The target is the medium/long-chain acyl-CoA thioesterase YigI from Planctomycetota.

Target sequence: MRIYDFLGIRVDSAGGRKARLRLPWRPELTQPLGYVHGGIIATLADAAAGWALFPEVERAEGCTTLQMQVNFLAPVVKTDMVAVAKIVRLGRTTALMDVEVKTGRTLCAKALVTYHIKR

Starting minibinder: DRERRERLIREFFESLLGDVGVPFEVKFPEELGDNVVVAQALADDVSDEDVRRVKRLLRKRGFNFFVKYINTPEGSYVDFVVVAVSEERVERAR

Folding the sequences together gives this model.
Amino acid sequence: MRIYDFLGIRVDSAGGRKARLRLPWRPELTQPLGYVHGGIIATLADAAAGWALFPEVERAEGCTTLQMQVNFLAPVVKTDMVAVAKIVRLGRTTALMDVEVKTGRTLCAKALVTYHIKR
Amino acid sequence: DRERRERLIREFFESLLGDVGVPFEVKFPEELGDNVVVAQALADDVSDEDVRRVKRLLRKRGFNFFVKYINTPEGSYVDFVVVAVSEERVERAR
Repeated sequence: MRIYDFLGIRVDSAGGRKARLRLPWRPELTQPLGYVHGGIIATLADAAAGWALFPEVERAEGCTTLQMQVNFLAPVVKTDMVAVAKIVRLGRTTALMDVEVKTGRTLCAKALVTYHIKR
Repeated sequence: DRERRERLIREFFESLLGDVGVPFEVKFPEELGDNVVVAQALADDVSDEDVRRVKRLLRKRGFNFFVKYINTPEGSYVDFVVVAVSEERVERAR
């Protein structure tokens, strides 16, 4: 995905209804106060949710985000982020993922992400 | 540059998988990001034993991966999707 290359998102692991992604910090990711922009954190969470689902779909069909809710719990300042996503429910046409985004030991965001699975 | 990085990574995986006796194509799908590599083979060319051997080779070198079976009107394929791949990671695995 071109957004991955643009932002620097990397996939550390995927499979077993789980995925771990990372986004190395860069100054271009920040808003004026020096915190990583909330939209960037949300993009990482969405990507992680997609990678938790990707190994579990049988074909290279379209999967699209239907809904995402993100709670931003702590600012991210000059540190890398790691997102861990897990499938909560895998149905035939929809899937729900839970995503935690951390910097070090600090939980900086928590998300619930619903994907539509196009057959 | 990207082309040089991909050539080095391709050569590594072609060498690693060469003894399996299956004609793999090593791909760098742009839609999956720049640290994901796919070794793809026609399903008809791959036995269950071949899959197990590829898994062992990848695990021995510490790679994280999963296997996808893809069916299309043009053919059926087995994809070994390897994540967290970089020049540095490949060099450590040599």

All structures and binding effects here come from computation, and none has been measured.

## Variant 1

Problem: What happens when the binder takes p.Glu30Ile in a loop and p.Phe65Tyr, p.Phe66Asp and p.Val83Ala in its strands?

Solution: The combination is predicted to weaken binding, and no reliable pose emerges. In the starting design, Phe66 rests against target Ala14, Trp51, Phe54 and Pro55, and Val83 against target Val11, Ser13 and Trp51. Putting a charge on this largely nonpolar patch while shrinking the valine is a plausible cause, though no edit is tested alone.

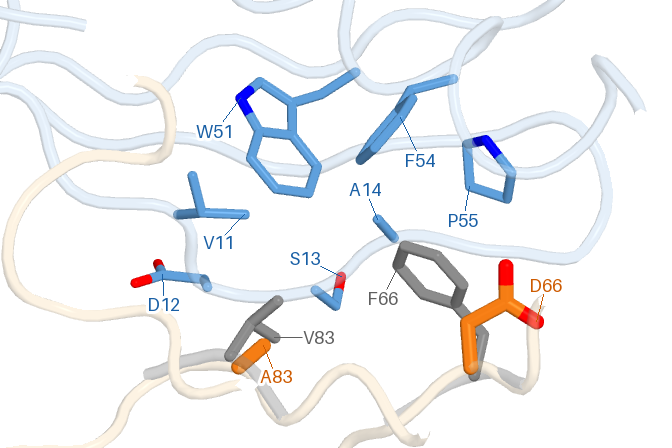
Edits p.Val83Ala and p.Phe66Asp are overlaid on the earlier pose near target Val11, Trp51 and Phe54, with old side chains gray, new ones orange and target residues blue. These views use one predicted model apiece and draw its polar contacts as dashes; some don't hold up in repeat predictions, and the text doesn't count them.

## Variant 2

Problem: How does the binder respond to the loop edit p.Ala84Lys?

Solution: Affinity is expected to fall. Ala84 makes a backbone hydrogen bond with target Val11 and sits against target Asp12. Lysine could in principle pair with that aspartate, but the complex cannot be modelled confidently, perhaps because space is tight.

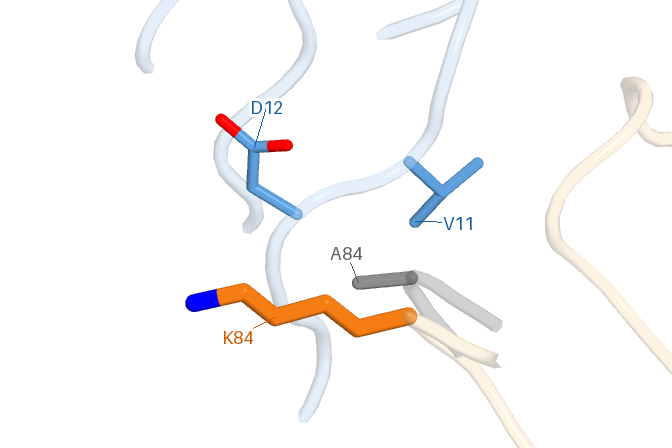
Edit p.Ala84Lys is shown with target Val11 and Asp12.

## Variant 3

Problem: Does p.Asn64Thr, which exchanges small polar residues in a binder loop, matter?

Solution: It is predicted to diminish binding. Asn64 lies against target Ser13 and hydrogen-bonds to the backbone of target Ala14, whereas the variant has no dependable pose. Threonine branches close to the backbone and may not reproduce that geometry.

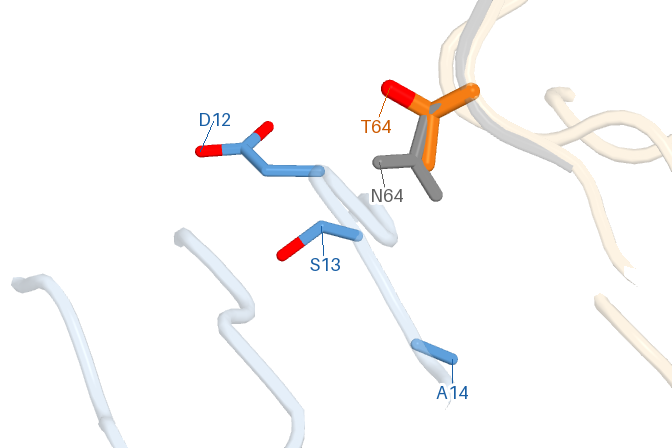
Edit p.Asn64Thr is overlaid on the earlier pose beside target Asp12, Ser13 and Ala14.

## Variant 4

Problem: What comes of p.Arg2Lys in the binder's first helix with p.Val67Ala in its third strand?

Solution: The pair is predicted to strengthen binding and becomes the current lead. Binder position 2 gives up its salt bridge to target Asp5, while Ala67 grazes target Glu58, where valine had no lasting contact. Binder Tyr69 gains a backbone hydrogen bond with target Glu58 and packing against Arg59, and binder Val81 reaches target Trp51.

Binder Leu32 and Lys68 lose contacts with target Phe54, as Phe66 does with target Ala14. The smaller alanine may let the strand settle closer to the target loop, but the two edits cannot be separated.

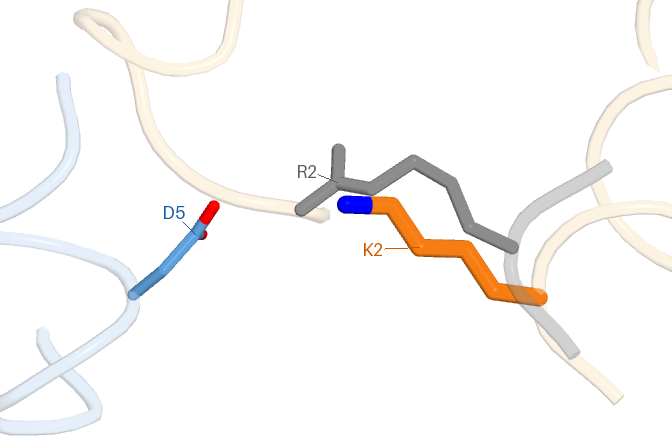
Binder edit p.Arg2Lys is shown with target Asp5.

## Variant 5

Problem: How does a longer, acidic loop residue, p.Asn64Glu, compare with the current lead?

Solution: It is expected to reduce affinity. Glu64 keeps asparagine's contacts with target Ser13 and Ala14, and binder Lys68 adds a hydrogen bond to the backbone of target Ala60. The contacts do not explain the decline.

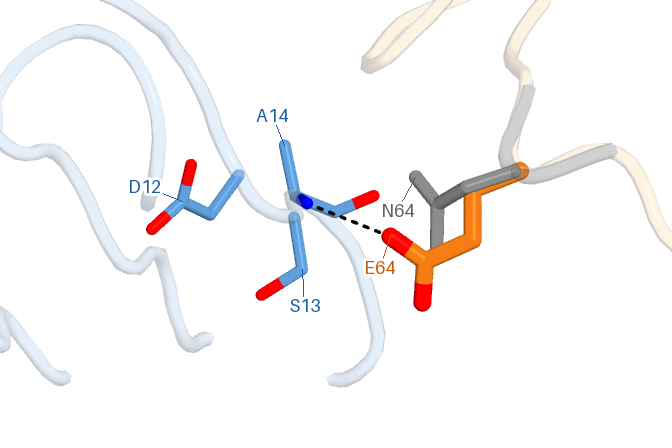
Edit p.Asn64Glu appears beside target Asp12, Ser13 and Ala14.

## Variant 6

Problem: What about a nonpolar residue at the same position, p.Asn64Ile?

Solution: This edit is predicted to weaken binding sharply, leaving no trustworthy pose. Isoleucine's side chain cannot hydrogen-bond to target Ala14, and it branches early, like threonine. Both features may suit this site poorly.

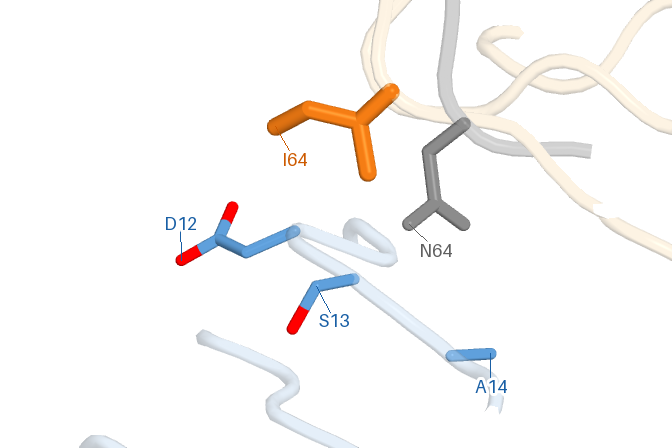
Edit p.Asn64Ile is drawn with target Asp12, Ser13 and Ala14.

## Variant 7

Problem: What do two larger strand residues, p.Ala67Tyr and p.Val83Leu, do?

Solution: They are expected to reduce affinity greatly, and the binder's placement becomes uncertain. Ala67 sits just at target Glu58, while Val83 fits against target Val11, Ser13 and Trp51. Either replacement could crowd its site.

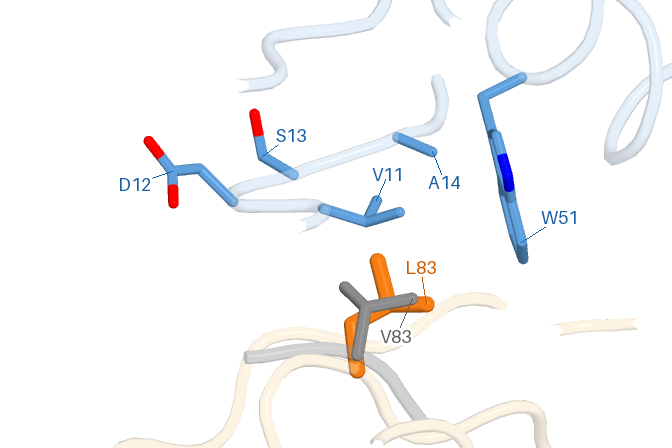
Edit p.Val83Leu is shown among target Val11, Ser13 and Trp51.

## Variant 8

Problem: What follows when p.Glu30Gln and p.Glu31Arg replace neighboring acids in a binder loop?

Solution: Binding is predicted to diminish. Gln30 removes a negative charge near target Asp5, and Arg31 still lies against target Met1. However, both positions lose their backbone hydrogen bonds with Met1, which may outweigh the relief from repulsion.

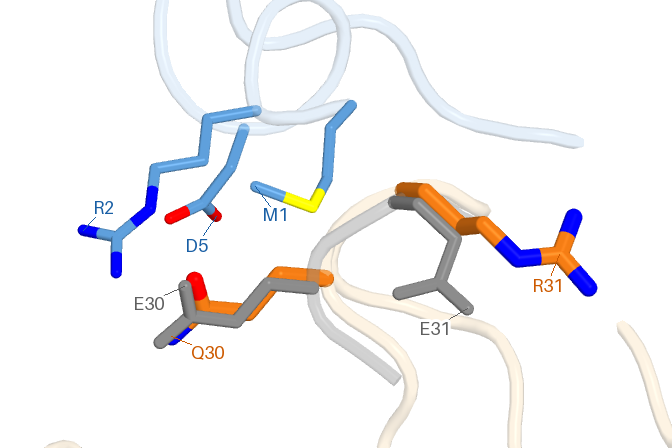
Edits p.Glu31Arg and p.Glu30Gln appear with target Met1, Arg2 and Asp5.

## Variant 9

Problem: How do the loop edits p.Glu31Tyr and p.Asp34Phe fare alongside the strand edits p.Ala67Tyr and p.Tyr69Glu?

Solution: A large loss of affinity is expected, with no credible pose. In the current lead, Glu31 and Asp34 hydrogen-bond with target Met1 and Asp5, respectively, and Tyr69 lies against target Glu58 and Arg59. Added bulk could disturb the loop or strand, and Glu69 could repel target Glu58, but no single cause stands out.

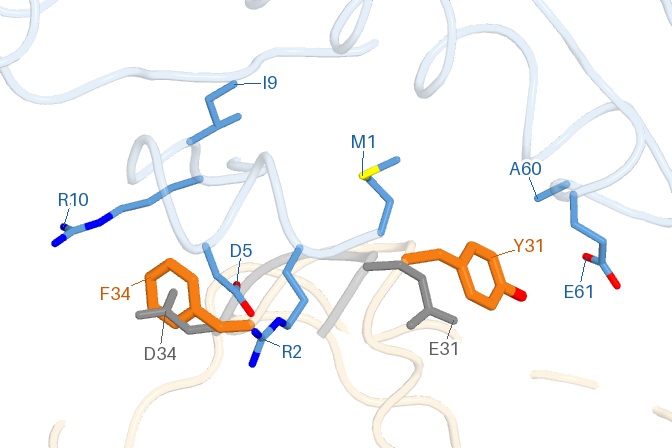
Edits p.Asp34Phe and p.Glu31Tyr are drawn with target residues including Met1, Asp5 and Arg10.

## Variant 10

Problem: What does p.Gly33Pro do in that same binder loop?

Solution: It is predicted to boost binding substantially, and this variant becomes the current lead. Glycine only brushes target Met1, Tyr4 and Asp5, whereas proline nestles against target Tyr4 and Val11. Its ring supplies nonpolar surface and probably holds the loop in a suitable shape. The gain comes despite binder Lys68 losing its hydrogen bond to the backbone of target Val57.

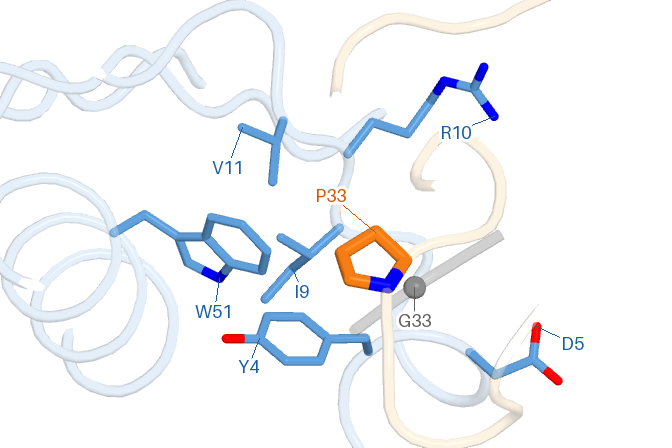
Edit p.Gly33Pro is shown near target Tyr4, Val11 and Trp51.

## Variant 11

Problem: What is the effect of p.Asn64Asp in a loop with p.Asn71Lys in the third strand?

Solution: Together they are predicted to weaken binding. Asp64 touches target Ser13 but lacks asparagine's hydrogen bond to target Ala14, and position 71 has no persistent contact before or after. Binder Lys68 regains hydrogen bonds to the backbone of target Phe54 and Val57. The missing Ala14 bond may matter more, though neither edit is isolated.

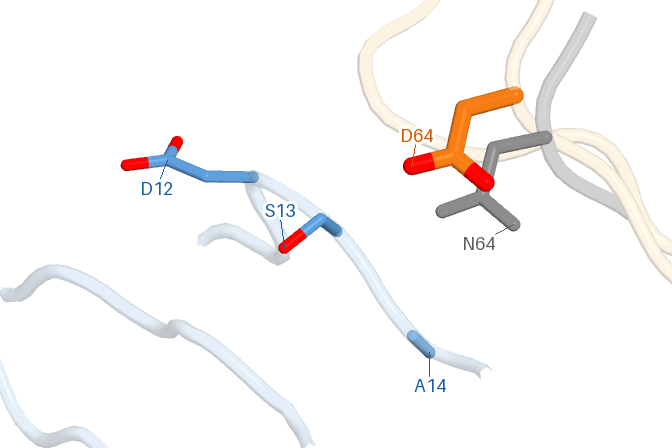
Edit p.Asn64Asp appears with target Asp12, Ser13 and Ala14.

## Variant 12

Problem: How does the binder handle p.Glu30Asn plus the consecutive strand edits p.Ala67Leu, p.Lys68Tyr and p.Tyr69Asp?

Solution: Affinity is expected to drop steeply, and the pose is unresolved. In the current lead, Glu30 and Lys68 only skim the target, but Ala67 and Tyr69 both hydrogen-bond with target Glu58. Enlarging the alanine and trading the aromatic ring for an acid may disrupt that pairing.

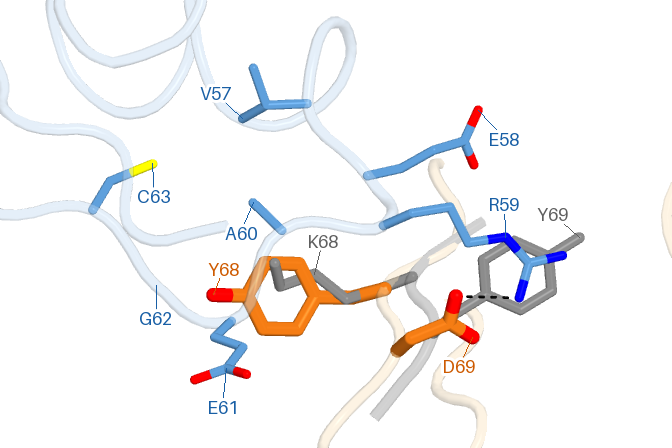
Edits p.Tyr69Asp and p.Lys68Tyr are shown along the target stretch from Val57 to Cys63.

## Variant 13

Problem: What results from p.Glu31Lys and p.Pro33Leu in the loop, with p.Ala67Glu and p.Tyr69Ala in the strand?

Solution: The set is predicted to diminish binding markedly. Leu33 adds target Met1 and Trp51 to proline's partners, but Lys31 loses glutamate's packing on target Arg2, and positions 67 and 69 lose their hydrogen bonds with target Glu58. Binder Val36 and Val81 also part from target Val11 and Trp51, respectively. New contacts from binder Phe66 and Lys68 apparently cannot make up for this.

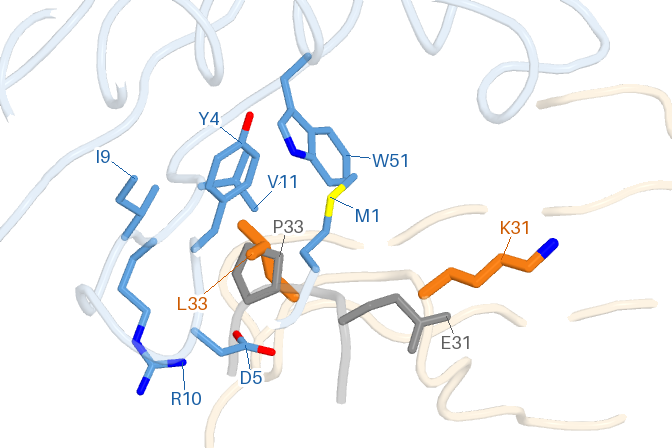
Edits p.Pro33Leu and p.Glu31Lys are drawn with target Met1, Tyr4, Val11 and Trp51.

## Variant 14

Problem: How do the loop edits p.Glu30Pro, p.Glu31Asp, p.Asn64Asp and p.Ala84Gly perform together?

Solution: They are expected to enhance affinity, and all four pass into the current lead. Pro30, like glutamate, hardly meets the target. Asp31 trades packing on target Arg2 for packing and a backbone hydrogen bond with target Met1. Gly84 gives up contact with target Asp12 but keeps the backbone bond to Val11, which binder Asn35 now also rests against.

This time Asp64 retains the hydrogen bond to target Ala14 and fits against both Ser13 and Ala14. The contrast with variant 11 suggests that its effect depends on the accompanying edits.

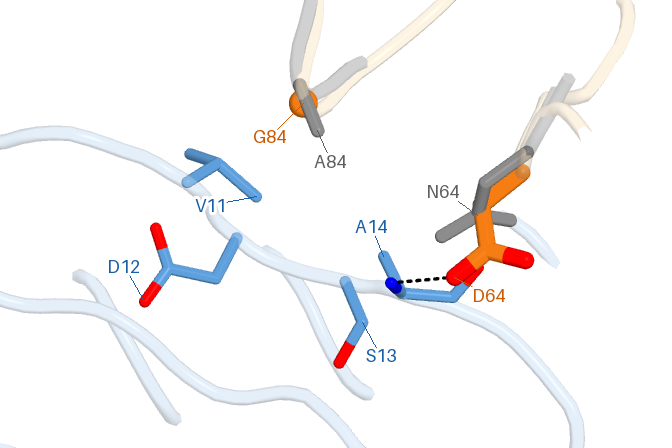
Edits p.Asn64Asp and p.Ala84Gly appear beside target Val11, Asp12, Ser13 and Ala14.

## Variant 15

Problem: What changes with p.Val46Ile in a loop and p.Val54Ala in the binder's second helix?

Solution: Predicted binding stays about the same, so the current lead stands. Neither position holds a contact with the target before or after, which probably explains the tolerance.

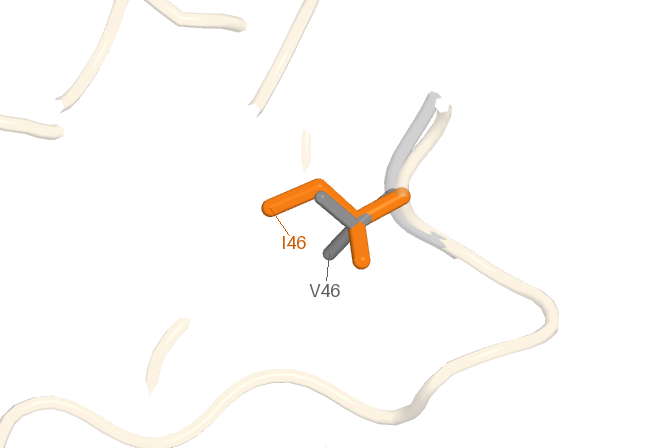
Edit p.Val46Ile is shown, with no target residue close enough to draw.

## Variant 16

Problem: What does the loop edit p.Asp31Glu do when paired with p.Arg56Ser in the second helix?

Solution: Affinity is expected to be essentially unchanged, and the edits are not kept. Glu31 lacks aspartate's contacts with target Met1 and merely brushes target Arg2 and Tyr4, while position 56 has no stable target contact either way. The Met1 contacts therefore seem dispensable in this setting.

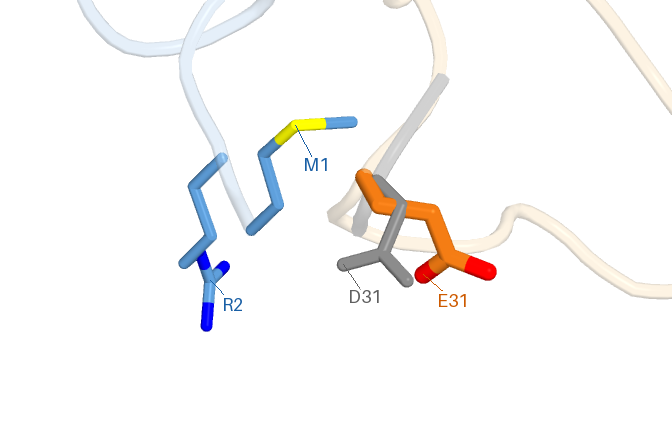
Edit p.Asp31Glu is drawn with target Met1 and Arg2.

## Variant 17

Problem: How do the adjacent loop edits p.Pro33Ile and p.Asp34Tyr play out?

Solution: They are predicted to weaken binding. Tyr34 removes a like charge near target Asp5 and leans on target Arg10, and binder Asn35 gains a hydrogen bond to target Asp12. But Pro33 in the current lead touches target Tyr4, Val11 and Trp51, whereas Ile33 keeps only Tyr4. Binder Leu32 also leaves Trp51, so lost nonpolar packing is a likely cause.

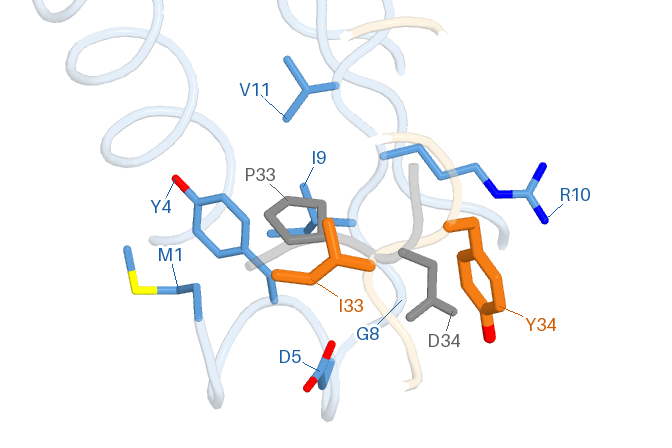
Edits p.Pro33Ile and p.Asp34Tyr are shown near target Tyr4, Asp5, Arg10 and Val11.

## Variant 18

Problem: What does the single loop edit p.Pro33Gln do?

Solution: It is expected to reduce affinity considerably. Gln33 keeps proline's partners and adds target Ile9, yet binder Leu32 loses target Trp51 and binder Asp64 loses its hydrogen bond to target Ala14. A flexible polar side chain probably suits this nonpolar site less well and no longer steadies the loop.

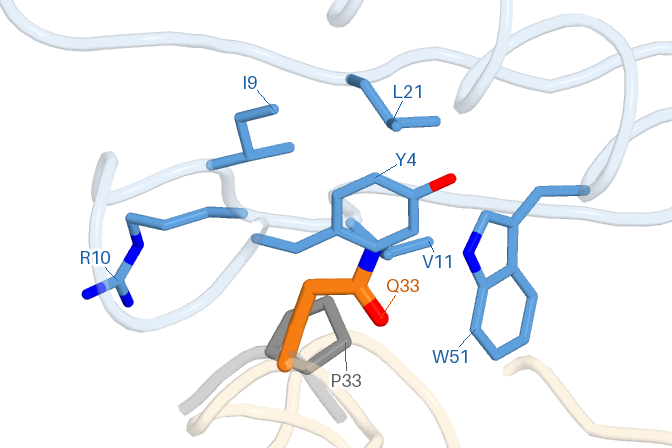
Edit p.Pro33Gln appears among target Tyr4, Ile9, Val11 and Trp51.

## What the target favors

The best design overall is variant 14, which carries p.Arg2Lys, p.Glu30Pro, p.Glu31Asp, p.Gly33Pro, p.Asn64Asp, p.Val67Ala and p.Ala84Gly. It has a confidently modelled interface and is predicted to bind far more strongly than the start.

Final sequence: DKERRERLIREFFESLLGDVGVPFEVKFPPDLPDNVVVAQALADDVSDEDVRRVKRLLRKRGFDFFAKYINTPEGSYVDFVVVGVSEERVERAR

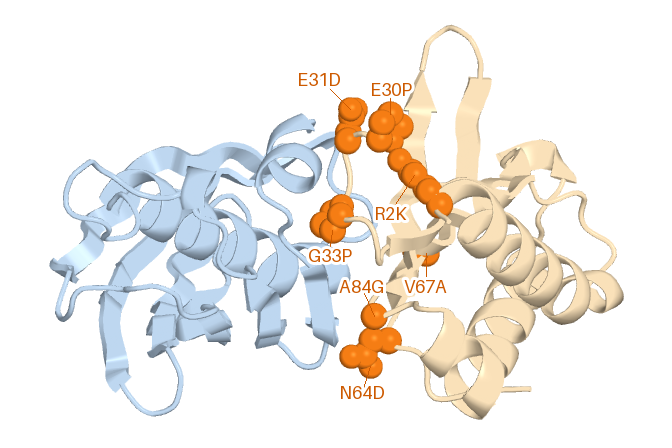
The final complex shows the target in pale blue and the binder in pale orange, with side chains that differ from the start as orange spheres.

The predictions favor nonpolar cover over target Trp51 and nearby Tyr4, Val11, Phe54 and Pro55, supplied by binder Leu32, Pro33, Val36, Phe66, Val81 and Val83. Proline at 33 has the clearest support, since it gives a large predicted gain on its own and every variant replacing it fares worse.

Around that patch, they favor hydrogen bonds to the target's backbone: from binder Asn35 and a small residue at 84 to target Val11, and from a short asparagine or aspartate at 64 to target Ala14. At target Glu58 and Arg59, the preferred arrangement is a small Ala67 and an aromatic Tyr69, with binder Lys55 forming a salt bridge to Glu58.

The predictions disfavor glutamine at binder position 33, threonine, isoleucine or glutamate at 64, and lysine at 84. Bulk at 67, acids at 66 or 69 and replacements for Val83 also look risky, though these appear only in combination with other edits.